Client: The target is a DUF3293 domain-containing protein: MTLSPSPSRRGAFFFYADALAKTSMNPAYFETVFLVDPKFVGHPPERFAVITAHNPKDQLLDENENRRLLEKLEESLLDSDKSFFPVTGSSPDGTHKEAGFGISCTLREALCIGMGFNQNAIYWIERENLQVIECSSGKAQDLGSWKDRLRT

The starting nanobody, numbered sequentially along its chain, is: QVQLVESGGGLVQAGGSLTLSCVASGRTSSIRNMGWFRQAPGKEREFVAAINWSDGNTNYADSVKGRFTISRDDAKNTVYLQMNSLKPEETAVYYCAANDRRLYSTYPESYAYWGQGTQVTVSS

This is the structural model for those sequences.
Amino acid sequence: MTLSPSPSRRGAFFFYADALAKTSMNPAYFETVFLVDPKFVGHPPERFAVITAHNPKDQLLDENENRRLLEKLEESLLDSDKSFFPVTGSSPDGTHKEAGFGISCTLREALCIGMGFNQNAIYWIERENLQVIECSSGKAQDLGSWKDRLRT
Amino acid sequence: QVQLVESGGGLVQAGGSLTLSCVASGRTSSIRNMGWFRQAPGKEREFVAAINWSDGNTNYADSVKGRFTISRDDAKNTVYLQMNSLKPEETAVYYCAANDRRLYSTYPESYAYWGQGTQVTVSS
């Protein structure tokens, strides 16, 4: 019997003990690839965030509740001045996906949005450099190039 | 409701520089992004650069990064494209464009407002 964490992205909350061995964040945050329809991604903004509303505080929710939370995030963006595009975070093998958005904004705005939807972390891209950033602390970890994680 | 007027096009030698300007007028408060596209004879219109109106965030086509700079003057509702180290293959009609949509895209179909275009010719 293996005790290795499942690569599920529906609940980024599994196997927190592994996260503590390496970082305070769920290890799945470091493996994520991003699915984007080519018509939106062409030449992304120089600075943007990728944010989901799924599974707040890394607590697994059912499909209906996650869909409802994502609809609330989209409504918030439609009420704002921000430009955004659909992005789905995915495990590398494609078995686990969480819908979200790429959002043209400042880092401060991105952290506020993430905290407002009870997300422990958001992704931040600046001039192709991809980071995962813990919302409560602002602690960032470099994940390399956005283009290397992008799937169209 | 938004009118865009380009200026600054012309003839320049390869390796030279040129600055394009685009002035927006009308109901400019609806603008989300302004930018530049270009179209060479026999080719599709292609994205060059854009700037977000509210936060100044920029994006560039890979072919122009490091050589072209987009900037804005909010007081004048004007966007500039500084083009350095111009190459003959950059000969094209350059179009100013603006959109009013929250949904981000660099595809021409996402831009609602267009200027008449200005010819840039880079001679070898």

Consultant: Every structure here, and every verdict on whether binding rises, falls or holds, is computed rather than measured.

Client: The first candidate carries the binder replacements T58→Q, Y107→S and S110→D. T58 pairs backbones with target E46, Y107 rests on target P38 and K39, and S110 has no steady partner. Do they make the binder stick better?

Consultant: Yes, predicted binding improves, and this becomes the reference, the design to build on and compare against. Q58 keeps the backbone bond, S107 only grazes K39, and D110 forms a salt bridge with that lysine. The new charge pair may outweigh the lost tyrosine contacts.

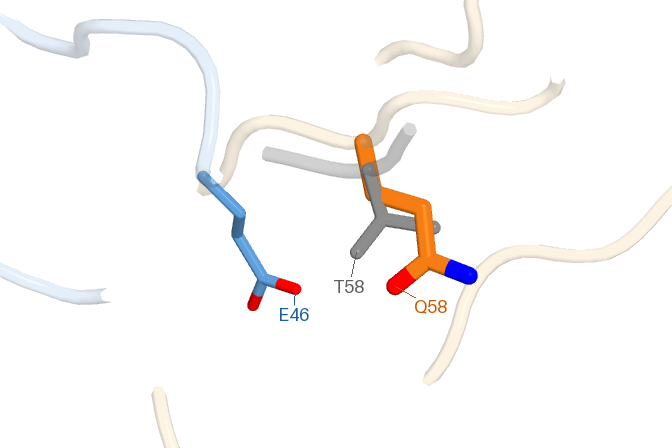
T58→Q beside target E46, with the old side chain gray, the new one orange and the target blue. Only one of the repeated predictions is pictured each time, with dashes for its possible hydrogen bonds; the discussion ignores those that don't recur across predictions.

Client: Next come N52→H, Y104→I and T106→P. N52 hydrogen-bonds to target S83, Y104 lies against target P44, P45, F84 and F85, and T106 touches target H43. Does this candidate bind less or more avidly than the reference?

Consultant: More avidly, by prediction, so all three carry forward. H52 meets target P45 and S104, I104 keeps much of the packing and a backbone pairing with F84, and P106 spreads across target K39, F40 and H43. Compact nonpolar side chains plausibly suit this ring-rich surface, though no replacement is isolated.

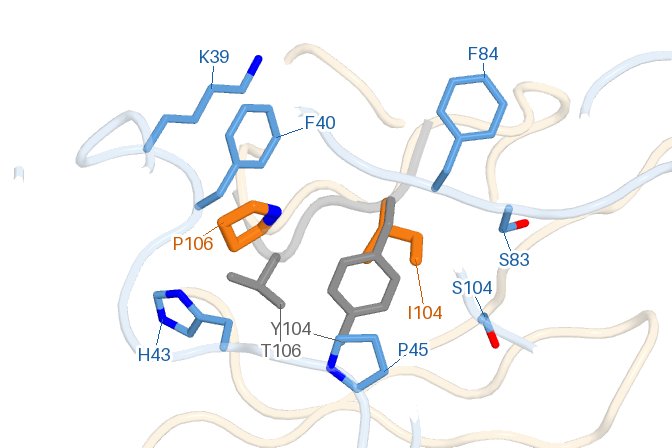
Y104→I and T106→P among target K39, F40, H43, P45 and F84.

Client: What about D55→P, N57→G and I104→H? D55 and N57 hydrogen-bond to target S104, N57 also holds target R47, and I104 sits against target P45 and S83 through F85. Improvement or regression?

Consultant: A large predicted regression. P55 shifts to target C105 and T106, while G57 loses R47. H104 keeps its packing and bonds to target S104, which binder H52 releases. Disruption of the hydrogen bonds around that serine is a possible cause.

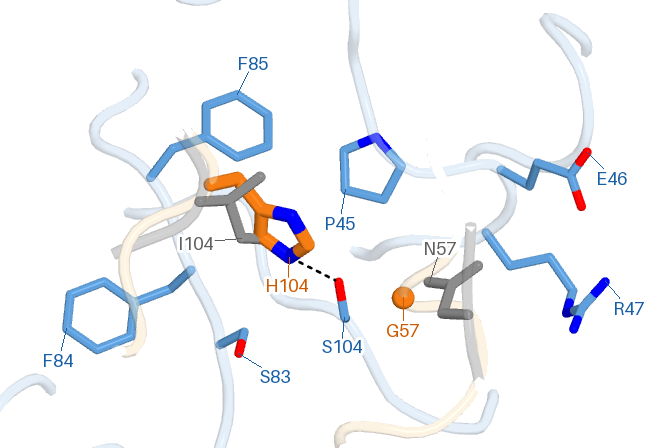
I104→H and N57→G with target P45, R47, F84, F85 and S104.

Client: Take D55→E, N57→V and P106→L. The first two old residues bond to target S104, and the proline covers target K39, F40 and H43. Is affinity left intact?

Consultant: No, predicted affinity drops sharply. No reliable bound arrangement emerges, so the new contacts are unknown. Valine cannot make asparagine's side-chain hydrogen bonds, which may contribute.

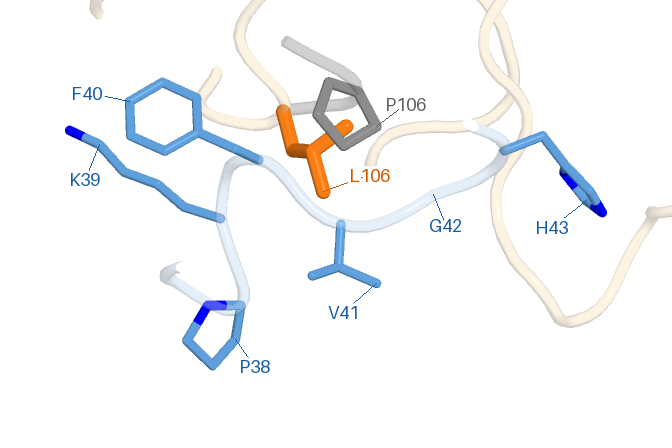
P106→L beside the target stretch from P38 to H43.

Client: Q58 pairs backbones with target E46, and D110 bridges to target K39. With Q58→M and D110→R, would the binder hold on more firmly?

Consultant: No, far less firmly in the model, which cannot place it with confidence. Arginine puts a positive charge where an acid meets the target's lysine, so repulsion is a reasonable guess, although methionine may share the blame.

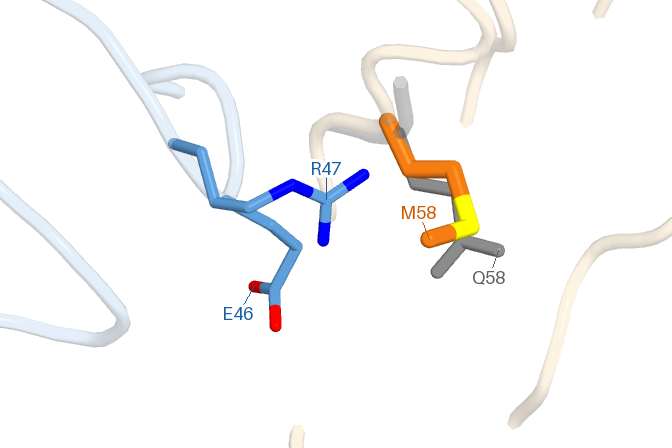
Q58→M laid onto the reference's pose, near target E46 and R47.

Client: Is binding gained or reduced with N59→T, I104→Y and S107→L? N59 bonds to the backbone of target H43 and touches P45, I104 pairs backbones with target F84, and S107 now leans on target K39.

Consultant: Greatly reduced, the prediction says. T59 touches H43 without the hydrogen bond, Y104 loses the F84 pairing, and L107 stays on K39. Tyrosine does make that pairing in the starting design, so its loss probably depends on the surrounding residues.

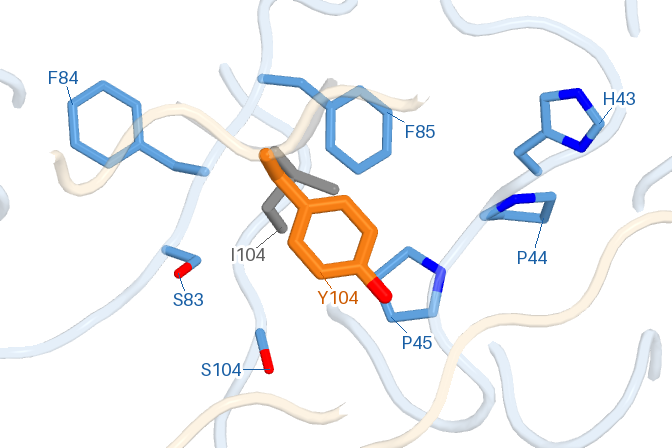
I104→Y among target H43, P45, S83, F84 and F85.

Client: Consider R32→F, N59→S and R102→K. Both arginines form salt bridges with target D81, and N59 holds target H43 and P45. Does this candidate stick better?

Consultant: No, computed binding is worse. F32 has no lasting contact, and S59 merely brushes the target loop. K102 bonds to the target backbone at L78, S80 and F84 but does not bridge to D81. Losing both charge pairs and the H43 bond could account for it.

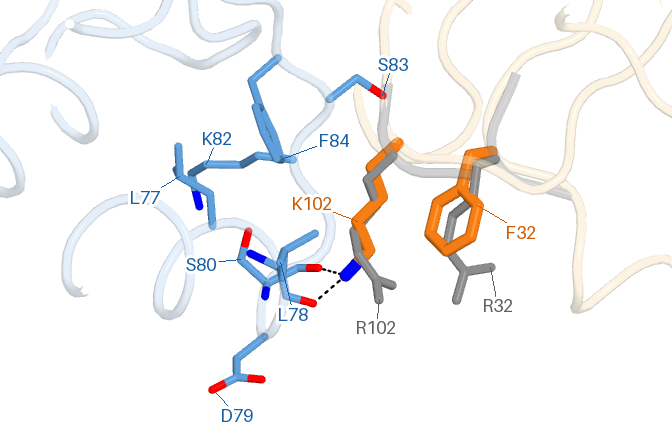
R102→K and R32→F with target L78, S80, K82, S83 and F84.

Client: Now N33→W, S54→R and S107→E. N33 and S54 only skim target S83 and D81, respectively, while S107 touches target K39. Is the target bound less or more avidly?

Consultant: Less avidly, as modelled. W33 hydrogen-bonds to S83, R54 bridges to D81, and E107 stays against K39. However, binder H52 and D55 both lose their bonds to target S104, so the new contacts may come at the expense of existing ones.

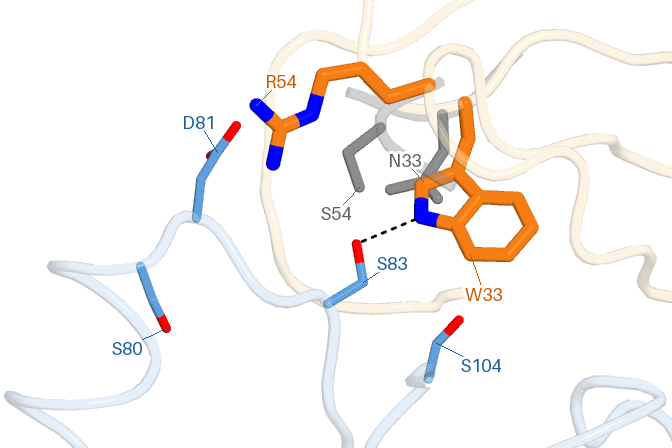
N33→W and S54→R near target S80, D81, S83 and S104.

Client: N59 bonds to target H43, while L103 and S105 both lie against target F40. Is a candidate with N59→Y, L103→M and S105→Q an improvement or a regression?

Consultant: A severe regression in predicted binding, with no trustworthy complex to inspect. All three side chains get longer, so crowding is conceivable, but no contacts confirm it.

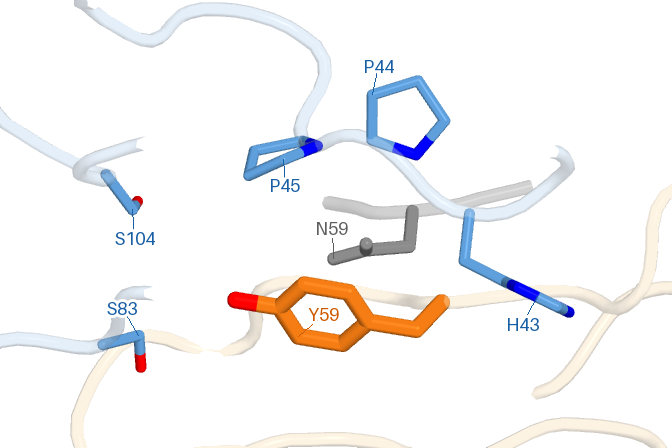
N59→Y with target H43, P44, P45, S83 and S104.

Client: S54 hardly reaches target D81, and L103 nestles against target F40. Do S54→T and L103→R leave affinity intact?

Consultant: No, expected affinity falls steeply, and the binder's placement is uncertain. A charged arginine is probably a poor substitute for leucine against an aromatic ring, though the threonine's effect cannot be separated.

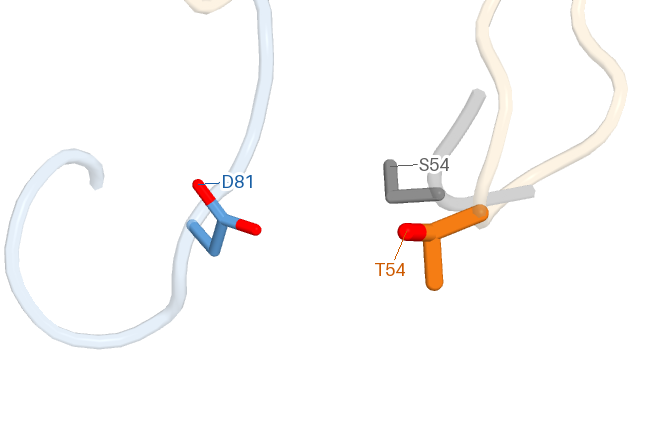
S54→T laid onto the reference's pose, beside target D81.

Client: N57 rests on target R47 and hydrogen-bonds to its backbone and to target S104. Would N57→L alone give a firmer hold?

Consultant: No, the predicted hold is far weaker, with no dependable pose. Leucine is similar in size but lacks the amide, which suggests that the hydrogen bonds matter here. That also fits the candidates carrying glycine or valine at this position.

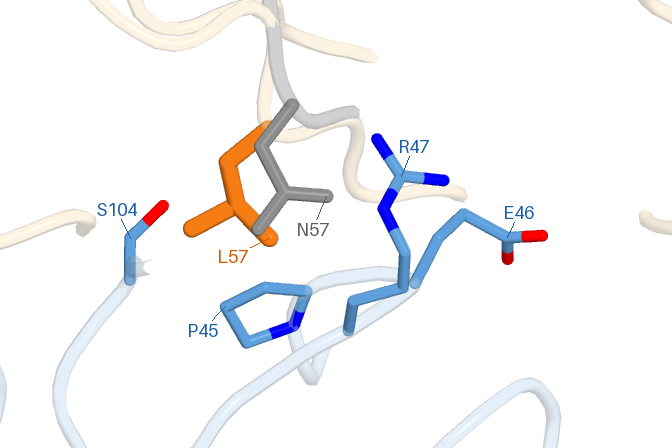
N57→L laid onto the reference's pose, among target P45, E46, R47 and S104.

Client: Is binding gained or reduced with Q58→T and S107→T? Q58 has its backbone bond to target E46, and S107 contacts target K39.

Consultant: Reduced by a wide margin in the prediction. Yet T58 keeps the backbone bond, and T107 still grazes K39. These small contact differences do not explain the result.

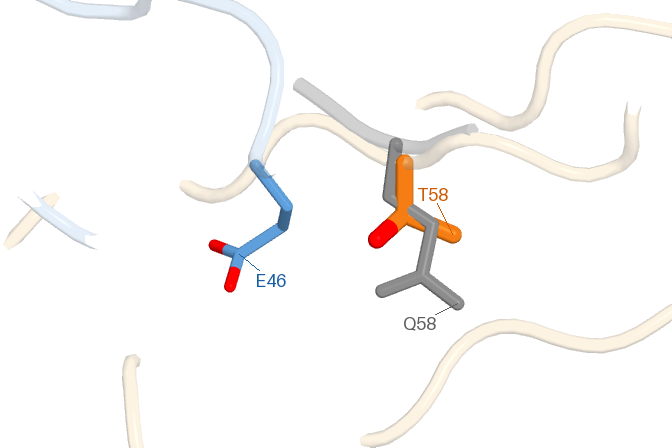
Q58→T next to target E46.

Client: N33, in the binder's CDR1 loop, scarcely touches target S83. Does N33→R make the binder stick better?

Consultant: Yes, modelled binding improves greatly, and this is the new reference. R33 hydrogen-bonds to S83, while binder L103 gains target F85 and binder R102 comes off target K82. Arginine's long, flexible reach may be the advantage. The tryptophan candidate also bonds to S83, but gives up bonds to target S104 that survive here.

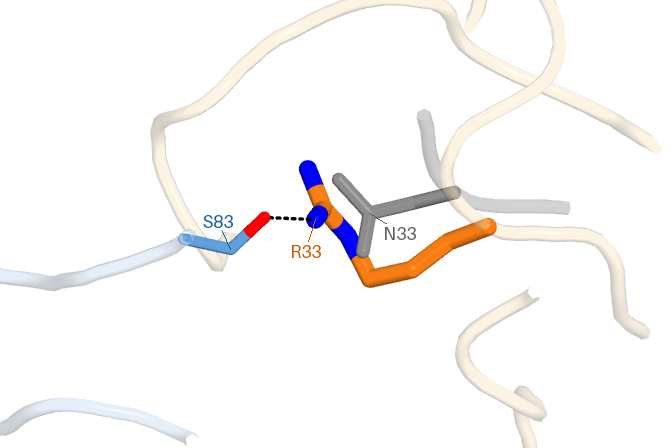
N33→R next to target S83.

Client: Then R102→N and A112→D, both in CDR3. R102 contacts target L78, bridges to D81 and pairs backbones with F84, while A112 has no stable contact. Does this candidate bind less or more avidly?

Consultant: More avidly, by computation, and both replacements join the reference. N102 gives up the salt bridge but keeps the backbone pairing, fits against L78 and F84, and bonds to the backbone of target K82. A shorter amide may sit more neatly here. D112 finds no steady partner, though an indirect contribution remains possible.

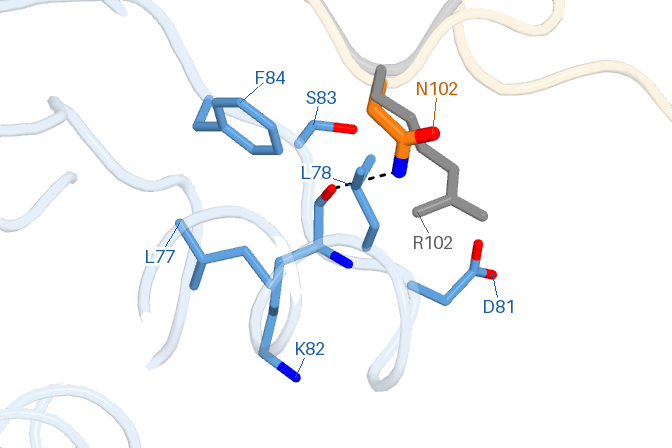
R102→N among target L78, D81, K82, S83 and F84.

Client: How about N57→W, N102→L and P106→V? N57 bonds to target E46, R47 and S104, N102 to target K82 and F84, and P106 covers target K39, F40 and H43. Improvement or regression?

Consultant: A large computed regression, without a credible bound structure. Removing two hydrogen-bonding amides is a likely cost, consistent with the other replacements at binder position 57.

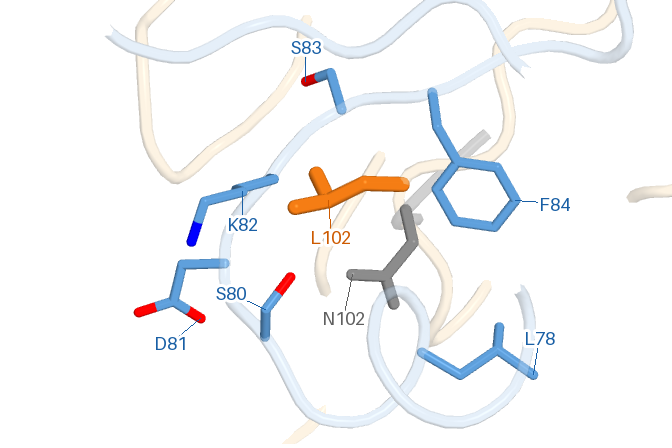
N102→L with target L78, D81, K82, S83 and F84.

Client: R32 bridges to target D81, and L103 lies against target F40 and F85. Does affinity survive R32→K and L103→Y?

Consultant: No, it is predicted to drop heavily, and the binding geometry is unresolved. Lysine keeps the charge but has less reach, and tyrosine may be too bulky beside the phenylalanines. Either could be responsible.

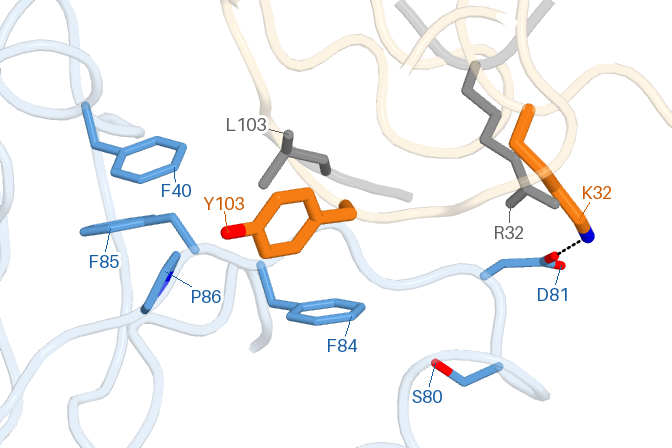
L103→Y and R32→K near target F40, D81, F84, F85 and P86.

Client: N102 fits against target L78 and F84 and bonds to the backbone of target K82. Is binding gained or reduced with N102→S?

Consultant: Much reduced, according to the model. Serine keeps the F84 contacts, including the backbone pairing, but loses L78 and K82, probably because it is too short. A new bond from binder R32 to the backbone of target D81 apparently does not compensate.

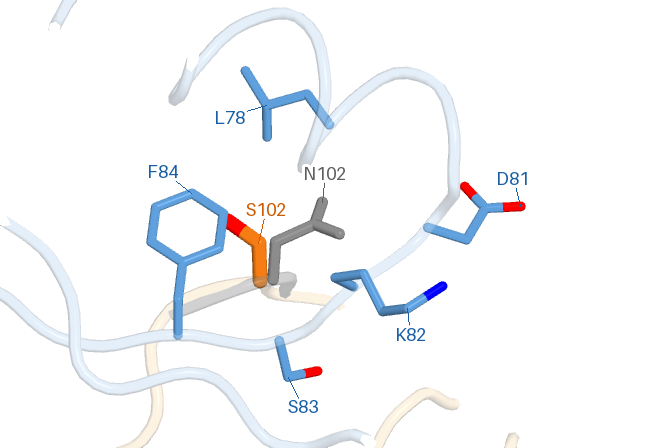
N102→S among target L78, D81, K82, S83 and F84.

Client: Which design comes out best overall?

Consultant: The one combining N33→R, N52→H, T58→Q, R102→N, Y104→I, T106→P, Y107→S, S110→D and A112→D. Its predicted binding is far better than the starting nanobody's, and its interface is modelled with confidence. Its sequence is: QVQLVESGGGLVQAGGSLTLSCVASGRTSSIRRMGWFRQAPGKEREFVAAIHWSDGNQNYADSVKGRFTISRDDAKNTVYLQMNSLKPEETAVYYCAANDRNLISPSPEDYDYWGQGTQVTVSS

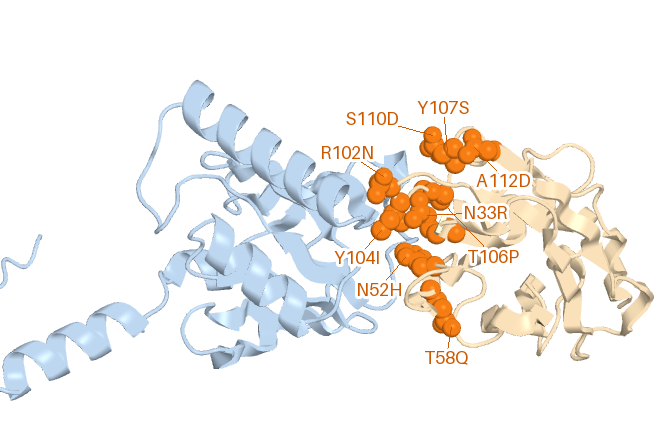
The whole final complex, with the target pale blue, the binder pale orange and the side chains that differ from the start as orange spheres.

Client: So what does this target want from a binder?

Consultant: The predictions favor a CDR3 that pairs backbones with target F84 through binder positions 102 and 104. Asparagine suits 102, where it also reaches target L78 and K82. The nonpolar binder residues L103, I104 and P106 cover the patch formed by target F40, H43, P45 and F85.

Around that patch, they favor polar side chains: the amide of binder N57 on the target backbone at E46 and R47, binder N59 on the backbone of target H43, and binder H52, D55 and N57 around target S104. Binder R33 reaches target S83. Opposite charges complete the interface, with binder R32 and D110 meeting target D81 and K39, and the unaltered framework residues D62 and K65 meeting target K147 and E128.

The evidence is cleanest for binder R33, N57 and N102, each supported by a single replacement. The predictions argue against removing the amide at 57 or shrinking 102 to serine. Less certainly, because those replacements come in groups, they disfavor replacing N59 or R32, putting charge or extra bulk at 103, and reversing the charge at 110.